# A nanobody on the loops of a C-type lectin domain

The surface this nanobody covers is made mostly of two loops. One offers a pair of glutamines, an isoleucine and a proline; the other runs from a leucine to a phenylalanine and a lysine. Nearby strands add a glutamate and another lysine. The target is a C-type lectin domain-containing protein from Bifurcata.

Target sequence: MMGRVAYFSLCLFDILLFSTFPEAEASICARNWLQNQRNCSAYFDTKMTWHQAEIECQSYGRGAHLASILSEAEANLLAHHISSHQQIPNNVWIGLHDPRGNRRWRWSDESVYNFQAWNQSQPNISRRSKYCVELLLSTGFKKWKNALCRKPNTYICKYQL

Starting nanobody: QVQLQESGGGLVQAGGSLRLSCAASGSISSSDGMGWYRQAPGKQREFVAISISDVTIYAGSVKGRFTISRDNAKNTVYLQMNSLEPEDTAVYYCNVLKDERHYWGQGTQVTVSA

Backbone model:
């Protein structure tokens, strides 16, 4: 019977803890999720509405949501990740939305909205309730467009370790 | 309006190669998608490959065997199909994706014999 006994499960003796605080559990993303520092992201090649995709992201646990994109470096990393995993060409839901319809864009994971990558002439604030935001395939998934939340798109989830 | 003309289909033995071509008329830019779908008898049309801006995307079943390329001066997209298998037998349709709309050619038959 070997291995880590109970992983010191418990740790009834904290002095044994130093060998059992698994760096992997604290610092590693779930299998098949892309790691970028403390951020874990995964692309899913299934079409859903924005709200269905947000619920699906949350169902993976760990505080996952539709992905926020908070820097150009992160945008480029996620674009490459999507390009290498997409098997049916489609735009991709991200976590940006305007839940009250008042032109205040918010990330569903509650990250601060400071970084912007709107495509040319976007967002379109016409009357038809384009309150959700997608990455555009035609821009290599680097630029954003607002769209109807009921539009079926594939999606990308993100959580923090 | 976009009009599409495919060519290059035919009969080939398993393990062989074919190159499909599709010329487009009309206004096509590098941010418009040019690509290929296919439809086997009794099945739904399925995605094969697309080239759009600086991205190429392949269906999992063809990745590594098929290569898409594009000549913007001729408004032409190509599909090099290598290591063909009988399961690749289908009508191959050229596709342009422009302003979120798909435009289709009439298709070219590819038949891969065992």
């Amino acid at each position: 019977m070997m291995g880590r006994v109970a992983y010191f499960s418990l740790c009834l003796f904290d002095i044994l803890l130093f060998s059992t605080f698994p760096e992997a559990e604290a610092s590693i993303c779930a299998r098949n999720w892309l790691q970028n520092q403390r951020n874990c992201s995964a692309y899913f090649d299934t079409k859903m509405t924005w709200h269905q995709a947000e619920i699906e992201c949350q169902s993976y646990g760990r505080g996952a949501h539709l992905a926020s994109i908070l820097s150009e470096a992160e945008a480029n990393l996620l674009a490459h990740h999507i390009s290498s995993h997409q098997q049916i060409p489609n735009n991709v839901w991200i976590g940006l939305h305007d839940p009250r319809g008042n032109r205040r864009w918010r990330w569903s994971d509650e990250s601060v909205y400071n970084f912007q990558a709107w495509n040319q002439s976007q967002p379109n604030i016409s009357r038809r309730s384009k309150y959700c935001v997608e990455l555009l395939l035609s821009t290599g998934f680097k630029k954003w467009k607002n769209a109807l939340c009921r539009k079926p798109n594939t999606y990308i989830c993100k959580y923090q370790l | 309006q976009v009009q599409l003309q495919e060519s290059g289909g035919g009969l080939v033995q398993a393990g062989g190669s074919l190159r499909l071509s599709c010329a487009a008329s009309g206004s096509i830019s590098s941010s418009d998608g040019m690509g290929w779908y296919r439809q086997a008898p009794g099945k739904q049309r399925e995605f094969v490959a697309i080239s759009i801006s600086d991205v190429t995307i392949y269906a999992g079943s063809v990745k590594g065997r098929f290569t898409i390329s594009r000549d913007n001066a001729k408004n032409t997209v190509y599909l090099q199909m290598n290591s063909l298998e009988p399961e690749d037998t289908a009508v191959y349709y050229c596709n342009v994706l422009k302003d979120e709309r798909h435009y289709w050619g009439q298709g070219t038959q590819v038949t891969v014999s065992a």

Numbering is sequential along each chain, with no antibody scheme. The binder's CDR2 meets both target loops, its framework Phe47 rests on target Gln87, Ile88 and Pro89, and its CDR3 reaches the charged strands. Each trial alters the running best, initially the starting nanobody. All structures and binding outcomes here are computed, not measured.

## The charged strands and the proline patch

Trial 1. Does Glu100→Asp in CDR3 qualify as an improvement?

Prediction: It doesn't; binding goes down. Binder Glu100 forms a salt bridge with target Lys145, close to the like charge of target Glu134. Aspartate keeps the charge with less reach, but the variant cannot be placed reliably, so the cause is uncertain.

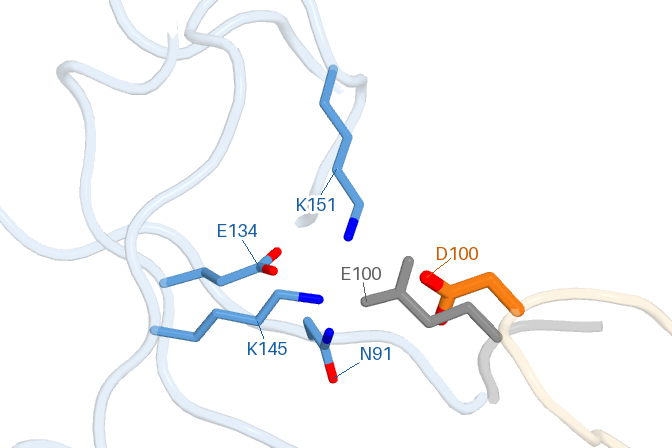
Glu100→Asp near target Glu134 and Lys145, with the old side chain gray, the new one orange and target residues blue. The close-ups each come from a single predicted structure, whose polar contacts are dashed; only those that persist from model to model count as bonds in the text.

Trial 2. Does Ile50→Pro in CDR2 make the association less stable?

Prediction: Yes, much less stable, with no dependable binding geometry. Binder Ile50 lies against target Pro89. Proline reshapes that hydrophobic surface and removes a backbone hydrogen-bond donor, possibly distorting CDR2.

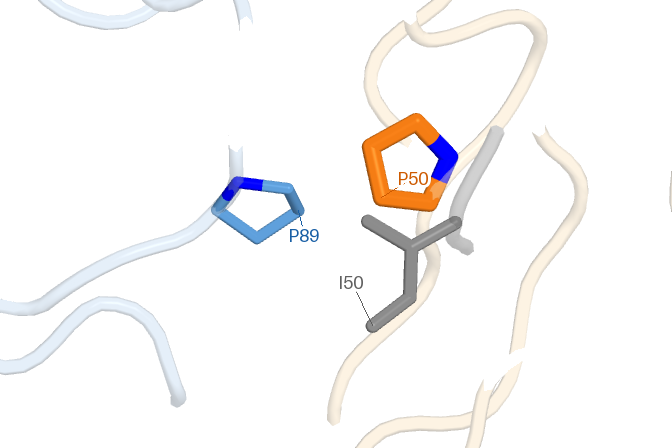
Ile50→Pro beside target Pro89.

Trial 3. Does Glu100→Tyr strengthen the binder's hold?

Prediction: No, binding gets far weaker. A neutral ring cannot reproduce the salt bridge to target Lys145, though where it would sit is unresolved.

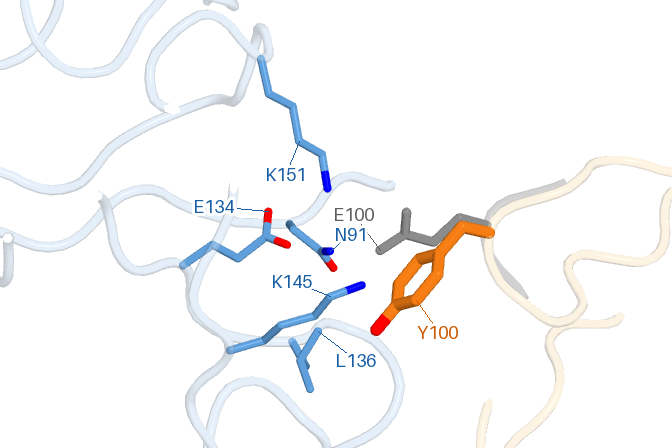
Glu100→Tyr, overlaid on the earlier pose, near target Glu134, Leu136 and Lys145.

Trial 4. Do Ile57→Tyr in CDR2 and Glu100→Gln earn a place?

Prediction: They don't; binding drops sharply, and no clear pose emerges. Binder Ile57 nestles among target Gln86, Gln87, Pro89 and Phe141. Tyrosine may crowd that niche, while glutamine gives up the charge facing target Lys145. Either could be responsible.

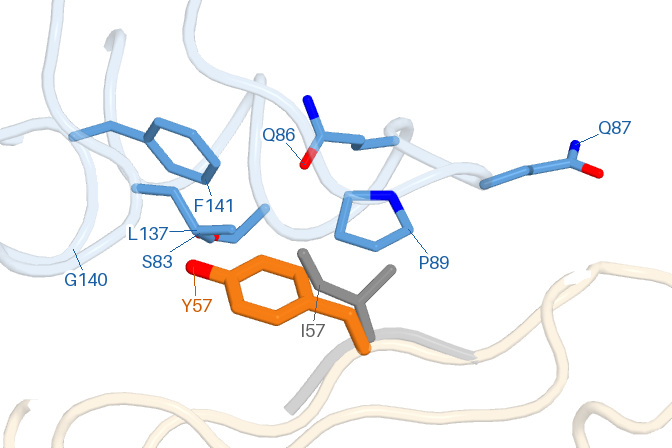
Ile57→Tyr, overlaid on the earlier pose, among target Gln86, Gln87, Pro89 and Phe141.

## The rim and the niche between the loops

Trial 5. Does Leu97→Val in CDR3 destabilize the complex?

Prediction: No, stability is about the same. Binder Leu97 only grazes target Leu137, and the shorter valine makes no consistent contact, suggesting there is little to lose. The running best keeps leucine.

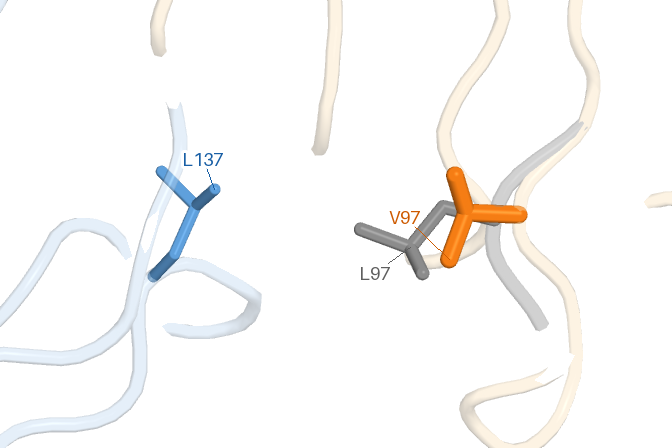
Leu97→Val near target Leu137.

Trial 6. Do Ser31→Thr in CDR1 and Ile57→Lys tighten the grip?

Prediction: No, binding weakens. Binder residue 31 skims target Ser138 either way. Lys57 hydrogen-bonds to the backbone of target Ser83 and Gln86, but of isoleucine's four packing partners keeps only Gln86. Binder Asp54 loses its salt bridge to target Lys142, and binder Val55 leaves target Gly140. These losses seem to outweigh both the hydrogen bonds and new packing between binder Glu100 and target Lys151.

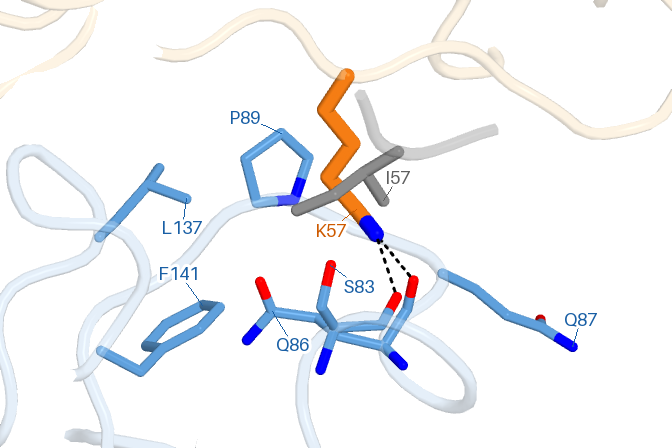
Ile57→Lys with target Ser83, Gln86, Pro89 and Phe141.

Trial 7. If only gains count, do the CDR2 substitutions Val55→Ile and Ile57→Phe qualify?

Prediction: They don't; binding falls steeply. Binder Val55 sits against target Gly140, with Ile57 in the adjoining niche. Both replacements add hydrophobic bulk, so crowding is plausible, but no trustworthy pose confirms it.

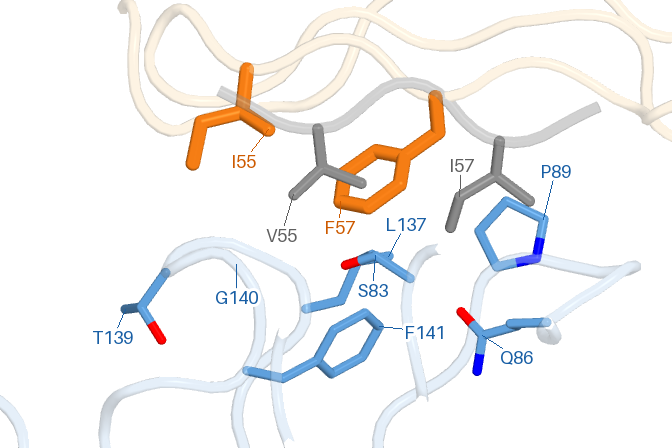
Val55→Ile and Ile57→Phe near target Pro89, Gly140 and Phe141.

Trial 8. Do Ile57→Leu and Leu97→Tyr loosen the association?

Prediction: Yes, greatly, leaving the binder's placement uncertain. Leucine shifts a branch in the side chain facing target Pro89 and Phe141, while tyrosine adds a ring near target Leu137. Their effects cannot be separated.

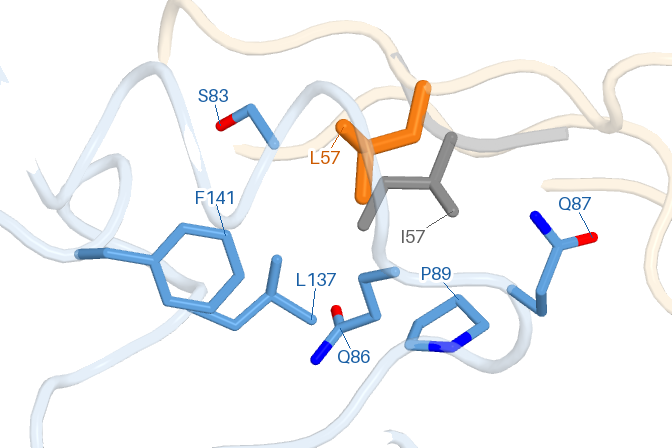
Ile57→Leu among target Gln86, Gln87, Pro89 and Phe141.

Trial 9. Do Asp54→Gln and Ile57→Asn, both in CDR2, strengthen binding?

Prediction: No, it becomes much weaker, without a settled geometry. Glutamine removes the charge that pairs with target Lys142, and asparagine puts a polar amide where a hydrocarbon packs. Both could hurt.

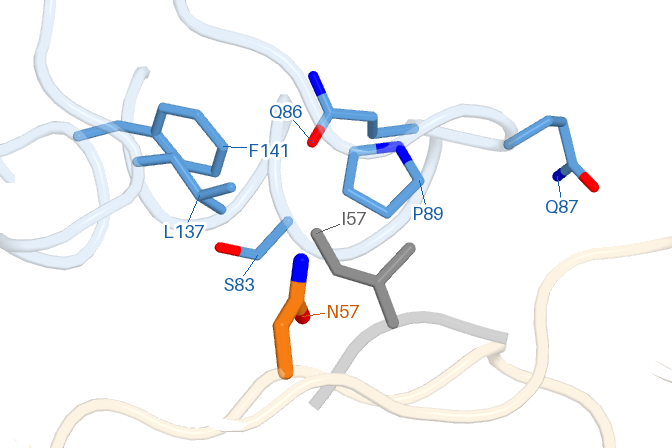
Ile57→Asn near target Gln87, Pro89 and Phe141.

Trial 10. Is Ile57→Val alone worth keeping?

Prediction: It isn't; binding drops heavily, and the complex is poorly defined. Valine is just one carbon smaller, which suggests that isoleucine's full reach matters between the two target loops.

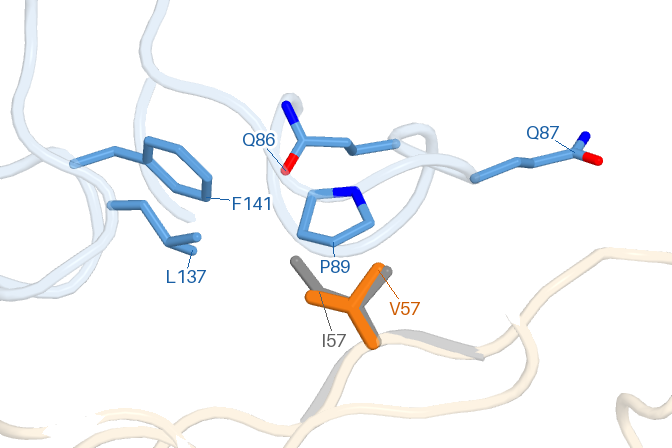
Ile57→Val, overlaid on the earlier pose, among target Gln86, Gln87, Pro89 and Phe141.

## CDR2 and CDR3 along the leucine loop

Trial 11. Do Ser53→Ala and Tyr58→Lys in CDR2 make the association less stable?

Prediction: No, it becomes more stable, and both enter the running best. Binder residue 53 trades a hydrogen bond to the backbone of target Ser138 for packing against target Thr139. Binder residue 58 brushes target Gln86 and Gln87 before and after. A methyl group may be cheaper to bury than a hydroxyl, but neither substitution is tested alone.

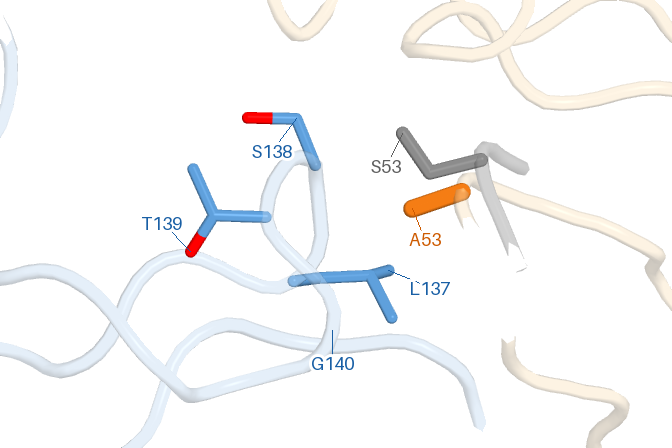
Ser53→Ala beside target Ser138 and Thr139.

Trial 12. Do Thr56→Val in CDR2 and Glu100→Asp give a firmer hold?

Prediction: No, binding gets weaker. Binder residue 56 stays in marginal contact with target Ser83. In the running best, Glu100 now lies near target Glu134 without bridging to Lys145. Asp100 makes that bridge, but binder framework Lys63 loses a hydrogen bond to the backbone of target Ser84. Gaining a salt bridge need not improve the whole interface.

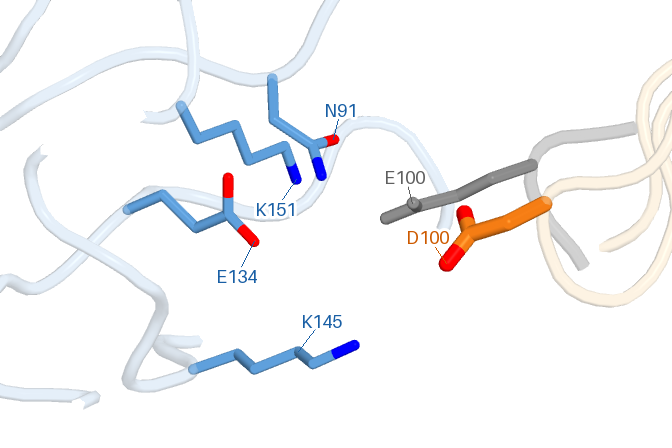
Glu100→Asp with target Asn91, Glu134, Lys145 and Lys151.

Trial 13. Do Ile52→Leu in CDR2 and Leu97→Asp make the cut?

Prediction: They don't; binding goes far down. Leu52 keeps the packing on target Leu137 and Ser138, while Asp97 loses the faint contact with Leu137. Binder Ala53 also parts from target Thr139, and binder Glu100 from target Glu134. Altered branching or a new charge near a hydrophobic residue may shift the fit.

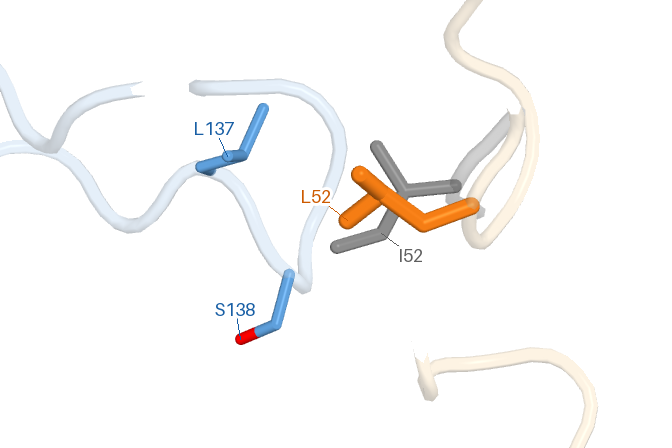
Ile52→Leu against target Leu137 and Ser138.

Trial 14. Does Glu100→Tyr destabilize this running best?

Prediction: Yes, severely, again with no reliable pose. Here glutamate has no salt bridge to lose, only its closeness to target Glu134, so the contacts don't explain the drop. The ring may simply fit poorly.

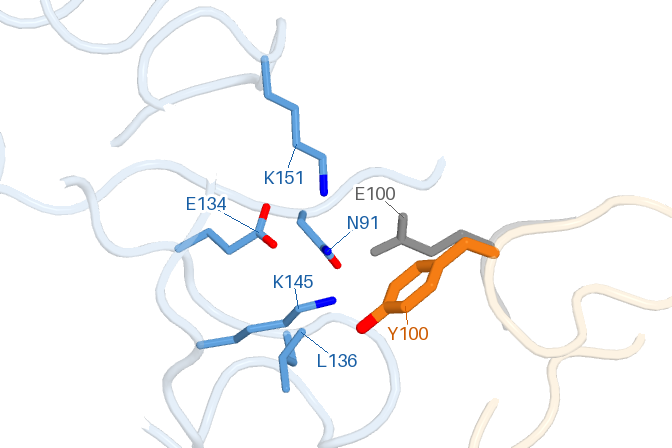
Glu100→Tyr, overlaid on the earlier pose, with target Glu134, Leu136 and Lys145.

## Around target Leu137 and Ser138

Trial 15. Does Ser31→Thr by itself strengthen the hold?

Prediction: No, binding weakens. Either side chain scarcely reaches target Ser138, yet binder Ile57 loses its packing on target Gln87. The extra methyl may nudge the binder, though how is unclear.

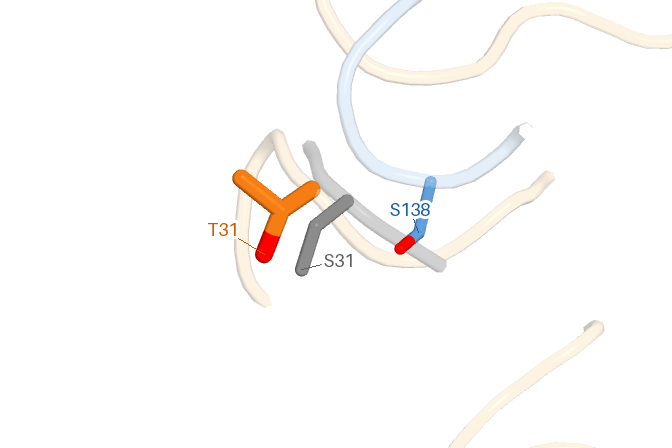
Ser31→Thr near target Ser138.

Trial 16. Does Ile52→Val qualify as a gain?

Prediction: It qualifies; binding goes up, and valine joins the running best. Both side chains rest on target Leu137 and Ser138, so the contacts offer no direct explanation. Valine keeps isoleucine's branching with less bulk and may seat more comfortably.

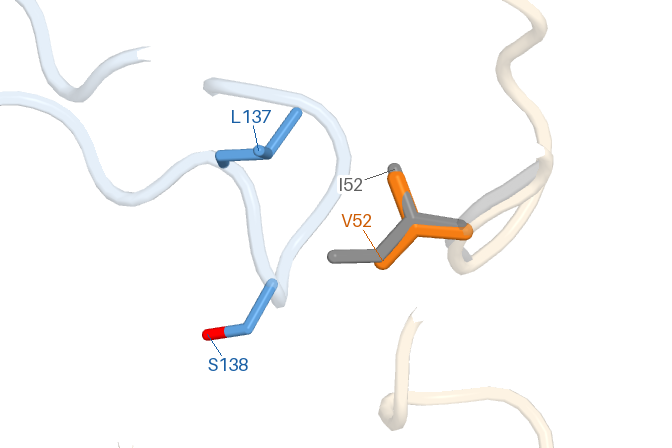
Ile52→Val against target Leu137 and Ser138.

Trial 17. Do Ser31→Asp and Val52→Ala make the complex less stable?

Prediction: Yes, far less stable. Ala52 still meets target Leu137 but no longer Ser138, which binder residue 31 continues to graze. Alanine may be too small, although the added charge could also contribute.

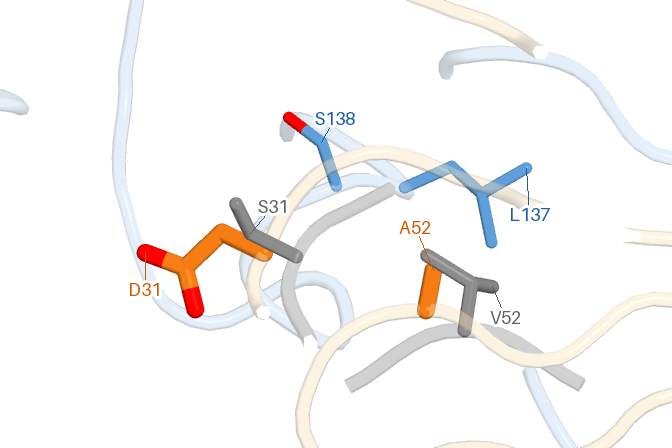
Val52→Ala and Ser31→Asp near target Leu137 and Ser138.

## The whole interface

The overall best carries Ile52→Val, Ser53→Ala and Tyr58→Lys. It is predicted to bind far better than the start, with moderate confidence in the modelled interface.

Final nanobody: QVQLQESGGGLVQAGGSLRLSCAASGSISSSDGMGWYRQAPGKQREFVAISVADVTIKAGSVKGRFTISRDNAKNTVYLQMNSLEPEDTAVYYCNVLKDERHYWGQGTQVTVSA

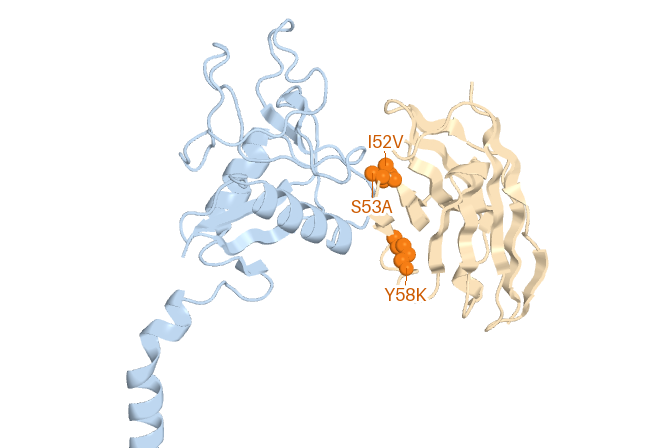
The final complex, with the target pale blue, the binder pale orange and its substituted Val52, Ala53 and Lys58 side chains as orange spheres.

## What this target wants

The predictions favor closely fitted hydrophobic side chains across the two target loops. Binder Phe47 and Ile50 cover target Pro89, binder Val55 meets target Ser83 and Gly140, and binder Ile57 fills the niche beside target Phe141. Every variant replacing Ile57 fares worse, although only valine is tried alone. Binder position 52 does best with valine, and Ala53 and Lys58 are favored as a pair.

Polar contacts surround this packing. Binder Asp54 and Glu100 pair with target Lys142 and Lys145 in the final model, while framework Gly60 and Lys63 hydrogen-bond to target Gln87 and Ser84. The predictions favor keeping both acids and the small Ser31, and avoiding proline at binder position 50 and tyrosine or aspartate at 100. On this surface, even a one-carbon change deserves its own trial.